# A nanobody against a DUF3846 domain

A phenylalanine on a helix of the target, a DUF3846 domain-containing protein, lay among nonpolar side chains, with a histidine and a lysine nearby. All structures and outcomes described here were computed, and none was measured.

Target: MSRTGYSATVTAPSIRALVINSDGSYEVREVDQAPQSFREIVGGMTETVTTDHCTLWCNADHKELGLPFNSMASFLWWKLQPEMEGVDALYGPVIVTGLADEAGDSDPVSEALVGFYENMNAIRSEWVIEDQDPEAGQTP

Starting nanobody: QVQLVESGGALVQPGGSLRLSCAASGFTSGIISARWYRQAPGKEREWVAGMNFFTGRTSYEDSVKGRFTISRDDARNTVYLQMNSLKPEDTAVYYCNVDSFGDYWGQGTQVTVSS

The two are predicted to dock like this:
Amino acid sequence: MSRTGYSATVTAPSIRALVINSDGSYEVREVDQAPQSFREIVGGMTETVTTDHCTLWCNADHKELGLPFNSMASFLWWKLQPEMEGVDALYGPVIVTGLADEAGDSDPVSEALVGFYENMNAIRSEWVIEDQDPEAGQTP
Amino acid sequence: QVQLVESGGALVQPGGSLRLSCAASGFTSGIISARWYRQAPGKEREWVAGMNFFTGRTSYEDSVKGRFTISRDDARNTVYLQMNSLKPEDTAVYYCNVDSFGDYWGQGTQVTVSS
């Protein structure tokens, strides 16, 4: 008998997630569903915002840590949940996943949501750069 | 240019069926959700059915549950409302609503259920 018969530690499988950084960069990547993995990405204790379309994970201590406003994640949130615009915002790195299943594990972020976000990011980043460029009117 | 074109409204007898179509074009950013609303003469526009394009979930107003079904055809970028067991109180103009970067409405299609 050369094999040990043991129950492998069951961890939730990695899921596809959209990670949105405050500087406007983003990535779609596989993320382990261990709580520490999410904490490492957001930079601390996590909290969630749940919409009808997805879950957004952010840093619960963003005020204490002085984390910057995350414009693109906030615009995504407000588009999906318009009543929150002008009420609350997202700060620091944000993880977007699907909704939680019955077991509490997150579904992967939907491909449709990623496509929507990529288009929004391309348009909005271009718009923000033009509006906030201090050099925009300096030529003459 | 974004456009929604509704079709399929007709005059039908009680107990009959209709399928409404909402053909969507010009949506480069994709669709978040689609909804059907209806407005009877002299009444407020009311929500009838919805589909969440990110989760695939559907929802219905209580009076149409089990009779109406919202669906989509991805290849045609079209949203449907299948209406069965139609009643006179279903008589209304039916509107397609699509949420994307903006909030878009079709022109409406008339459904009349009468003997």

Numbering is sequential along each chain, without an antibody scheme. Each step mutated the incumbent, the best design so far. Mutated residues are always the binder's, and their contact partners are the target's.

## The patch around target F116

Step 1 combined I32→W, N52→Y and F101→H. I32 had rested against H53, K79, L80 and F116, while N52 met H53 and hydrogen-bonded to the D52 backbone. F101 had covered F116, N119, M120 and I123, its backbone bonding to K79. The set was predicted to be severely damaging. No reliable binding mode emerged; crowding and lost nonpolar surface were both plausible causes.

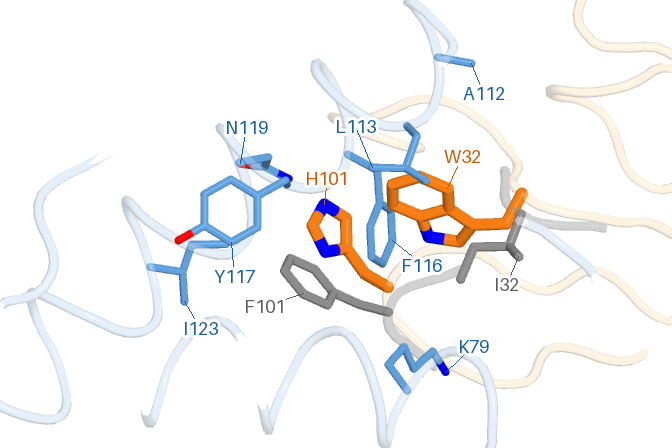
I32→W and F101→H overlaid on the earlier pose near target K79, F116 and I123, with old side chains gray, new ones orange and target residues blue. The close-ups each come from a single predicted structure, whose polar contacts are dashed; only those that persist from model to model count as bonds in the text.

Step 2 made I32→V alone, shortening the side chain that met H53, K79, L80 and F116. It was predicted to be tolerated, with no clear gain, so the incumbent stayed. Valine kept those partners except K79. Binder F101 lost its K79 bond, while binder F54 reached L80, perhaps in compensation.

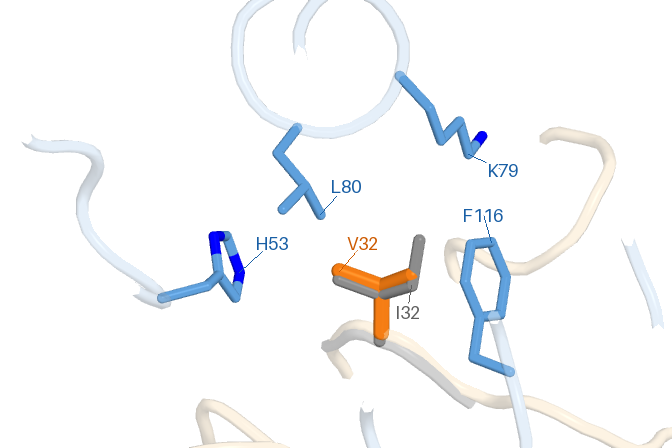
I32→V among target H53, K79, L80 and F116.

Step 3 brought S29→D, F54→L and D99→K. S29 had touched N119, F54 had nestled among H53, A112, L113 and F116, and D99 had formed a salt bridge with K79. A much weaker binder was expected, and it could not be placed reliably. Facing one lysine with another probably hurt, as might losing the ring.

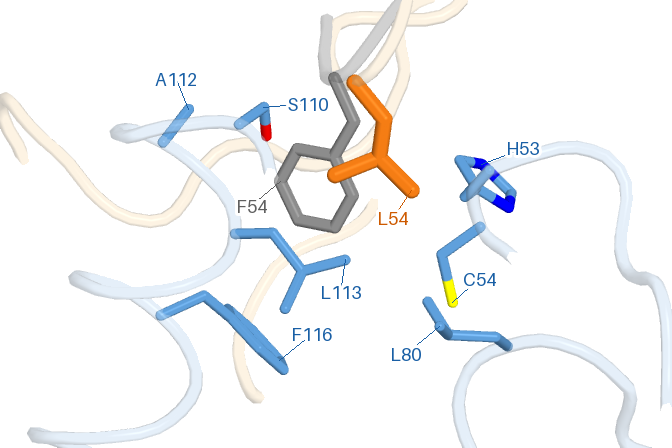
F54→L overlaid on the earlier pose near target H53, L113 and F116.

In step 4, T28→Y, F54→I and T55→K replaced a threonine grazing N119, that same nestled ring, and a threonine against H53. The prediction was heavy damage, with no dependable pose. Isoleucine may have filled the ring's space poorly, though no mutation was isolated.

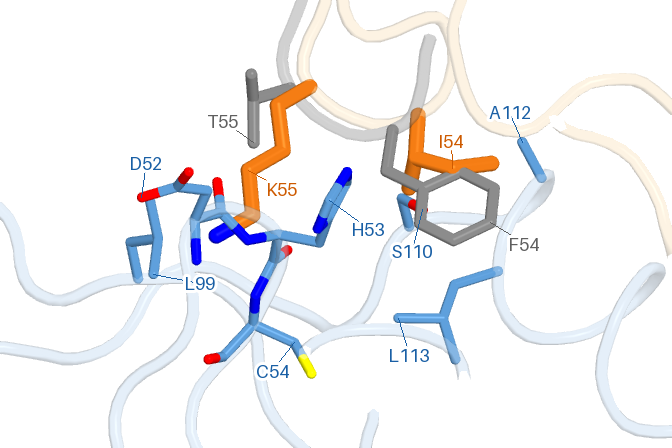
F54→I and T55→K overlaid on the earlier pose near target D52, H53 and L113.

Step 5 paired F53→Y with T55→M. F53 had only brushed A112, and T55 had leaned on H53. This variant was expected to bind far more weakly. Its placement was uncertain, leaving open whether the added hydroxyl or the longer methionine was responsible.

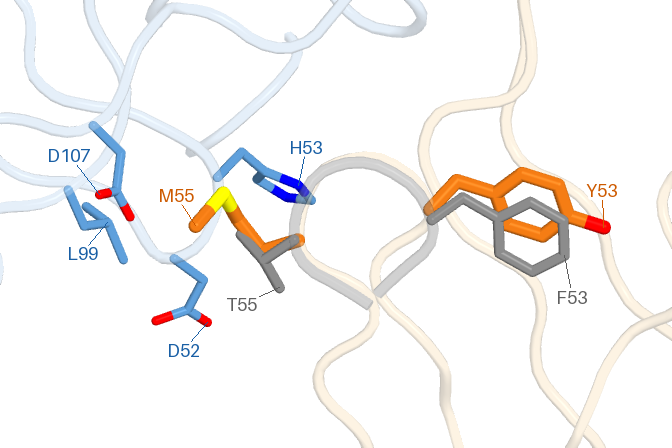
T55→M and F53→Y near target D52, H53 and L99.

Step 6 tried G30→I and S100→V, where G30 had skimmed F116 and the S100 backbone had bonded to K79. The pair was predicted to be very damaging and gave no trustworthy complex. Side chains branched close to the backbone may have distorted the loops.

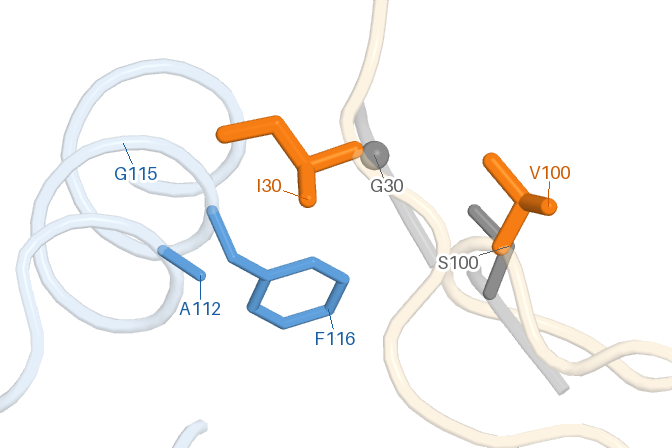
G30→I and S100→V overlaid on the earlier pose near target A112, G115 and F116.

Step 7 made I32→L and F54→Y, altering two residues that shared H53 and F116. Predicted binding was much weaker, without a credible pose. Although both mutations were conservative, the patch may have resisted different branching or a buried hydroxyl.

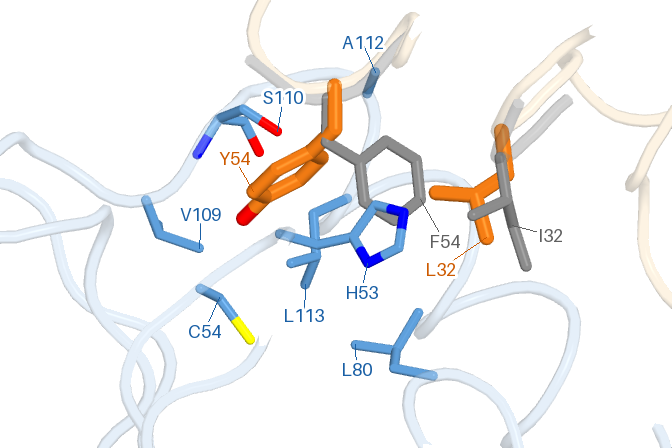
F54→Y and I32→L overlaid on the earlier pose near target H53, L80 and L113.

## The rim at target D52 and H53

Step 8 tested N52→L, replacing the asparagine that touched H53 and bonded to the D52 backbone. It was predicted to be advantageous and became the incumbent. Leucine lay against D52 with no hydrogen bond. The old bond may not have repaid the cost of stripping water from an amide.

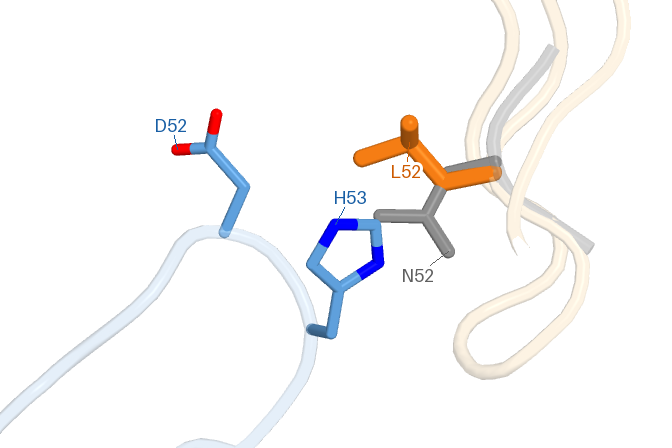
N52→L beside target D52 and H53.

Step 9 joined T28→E and F53→Y, at residues that had only grazed N119 and A112, respectively. The design was expected to be a stronger binder, and both mutations were kept. E28 still just brushed N119, Y53 had no lasting partner, and binder L52 now reached H53. These small changes hardly explained the gain, but the result made T55→M the likelier culprit in step 5.

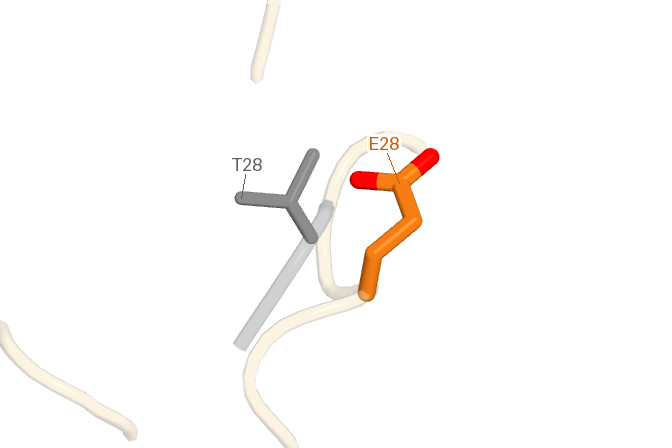
T28→E, with no target residue near enough to draw.

Step 10 combined S29→T, L52→I and F54→L. The S29 backbone had bonded to N119, L52 had met D52 and H53, and F54 had contacted H53, L80, A112, L113 and F116. Severe damage was predicted, and no convincing pose remained. Suspicion again fell on losing F54, although it never changed alone.

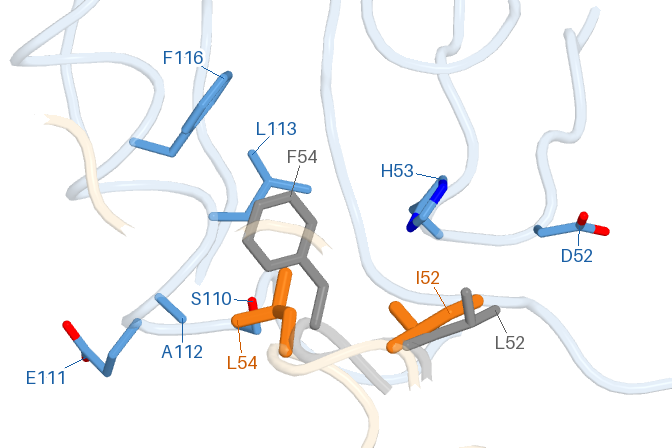
F54→L and L52→I overlaid on the earlier pose near target D52, H53, L113 and F116.

## CDR3 along the target helix

Step 11 introduced G30→S, S100→W and F101→Y. G30 had skimmed F116, both CDR3 residues had made backbone bonds to K79, and F101 had spanned F116, N119, M120 and I123. The trio was predicted to be advantageous and was carried forward. S30 met A112, and W100 lay on F116. Y101 retained the old ring's contacts and added hydrogen bonds to N119 and the backbones of F116 and M120. Binder I32 picked up H53, while binder L52's packing and the K79 bonds from binder D99 and position 100 lapsed. Broader aromatic coverage and new polar bonds probably outweighed those losses, though the credit could not be divided.

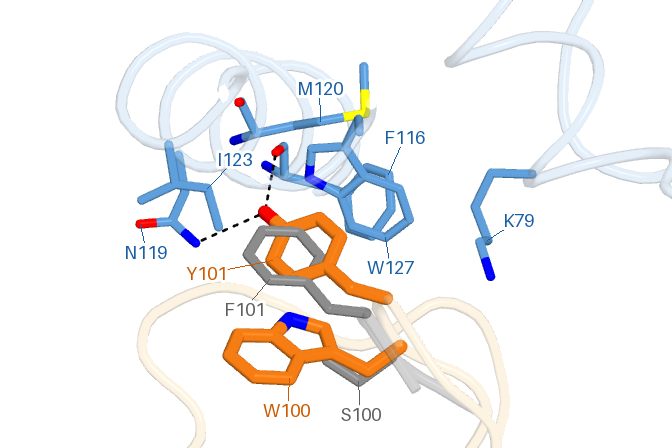
F101→Y and S100→W near target K79, F116, N119, M120 and I123.

Step 12 made D99→N, at a residue by then without a steady partner. A far weaker binder was expected. Asparagine found no partner either, the pose shifted, and binder I32 lost H53 while binder Y101 lost its K79 bond. The charge may have attracted K79 from a distance or supported the loop's shape.

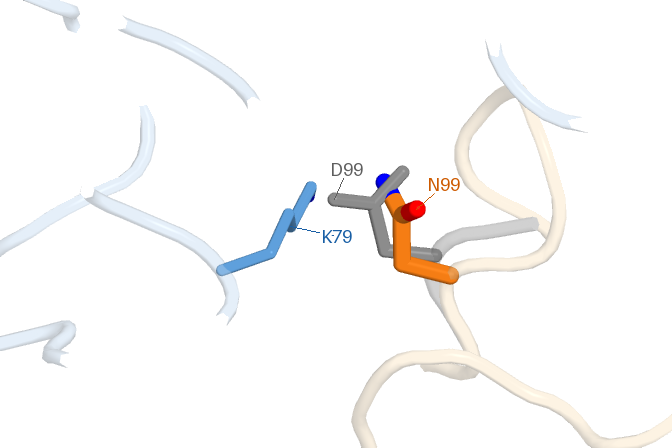
D99→N near target K79, with the old binder overlaid on the new pose.

Step 13 paired E28→D, at a glancing contact with N119, and T55→V, at a residue touching H53 and L99. The pair was predicted to be highly damaging, leaving the docking unresolved. Valine nearly matches threonine in shape, so the hydroxyl may have mattered, but so might the shortened acid.

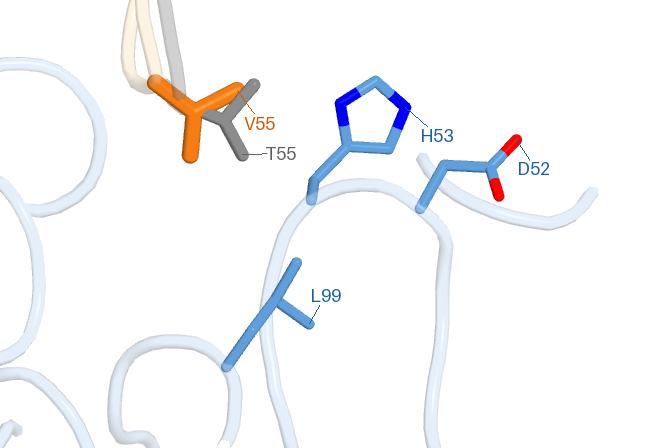
T55→V overlaid on the earlier pose near target D52, H53 and L99.

Step 14 combined L52→E, D99→N and Y101→I. L52 had lightly touched D52 and H53, D99 lacked a stable contact, and Y101 had bonded to K79 and lined the helix from F116 to I123. Much weaker binding was expected. E52 hydrogen-bonded to H53 and N99 brushed K79, while I101 kept only I123 and the K79 backbone bond. Losing the ring was probably costly, although D99→N had already been damaging alone.

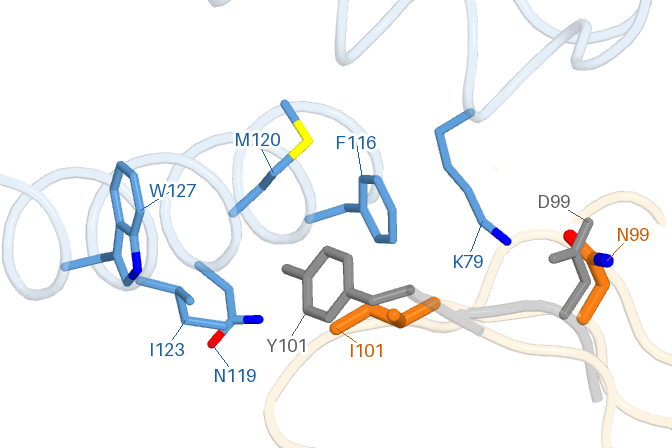
Y101→I and D99→N near target K79, F116, N119 and I123.

## CDR1 beside target N119

Step 15 made I31→F, at a position with no persistent target contact. This was predicted to be advantageous and gave a new incumbent. Phenylalanine also stayed clear of the target, but binder L52 regained H53. The effect was probably indirect, perhaps through loop support.

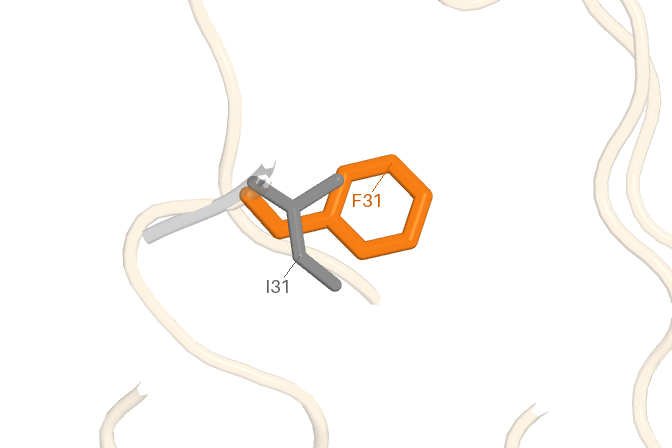
I31→F, with no target residue close enough to show.

Step 16 isolated S29→D, where serine had rested on N119. The variant was expected to be a much weaker binder. Yet aspartate touched F116 and hydrogen-bonded to N119, and binder D99 and W100 both bonded to K79. The contacts did not explain the drop; partly burying a charge next to binder E28 was one possible cost.

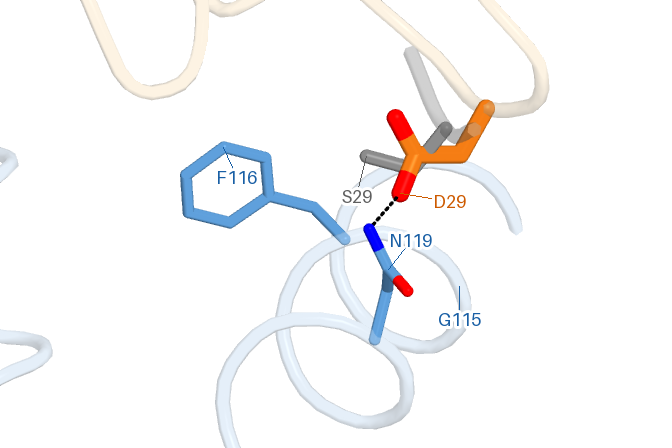
S29→D beside target G115, F116 and N119.

## What the target wants

The best design came from step 15, carrying T28→E, G30→S, I31→F, N52→L, F53→Y, S100→W and F101→Y. It had a confidently modelled interface and was expected to be a far stronger binder than the start.

Final nanobody: QVQLVESGGALVQPGGSLRLSCAASGFESSFISARWYRQAPGKEREWVAGMLYFTGRTSYEDSVKGRFTISRDDARNTVYLQMNSLKPEDTAVYYCNVDWYGDYWGQGTQVTVSS

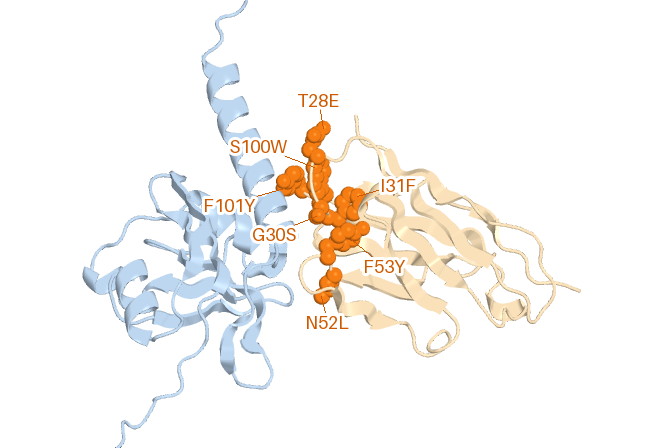
The final complex, with the target pale blue, the binder pale orange and side chains that differ from the start as orange spheres.

The predictions favored surrounding target F116 with nonpolar side chains: binder I32, with valine tolerated, and the rings of F54, W100 and Y101. Binder F54 also covered target L80, A112 and L113, while Y101 combined packing along the helix with hydrogen bonds. Near target H53, they favored leucine at binder position 52 and keeping threonine at 55. Small polar serines suited binder positions 29 and 30, and binder F31 and D99 mattered even without steady contacts.

The clearest mutations to avoid were S29→D and D99→N, each predicted to be very damaging alone. Replacing binder F54 or T55, or removing the ring at 101, also looked risky, although that evidence came only from combined mutations.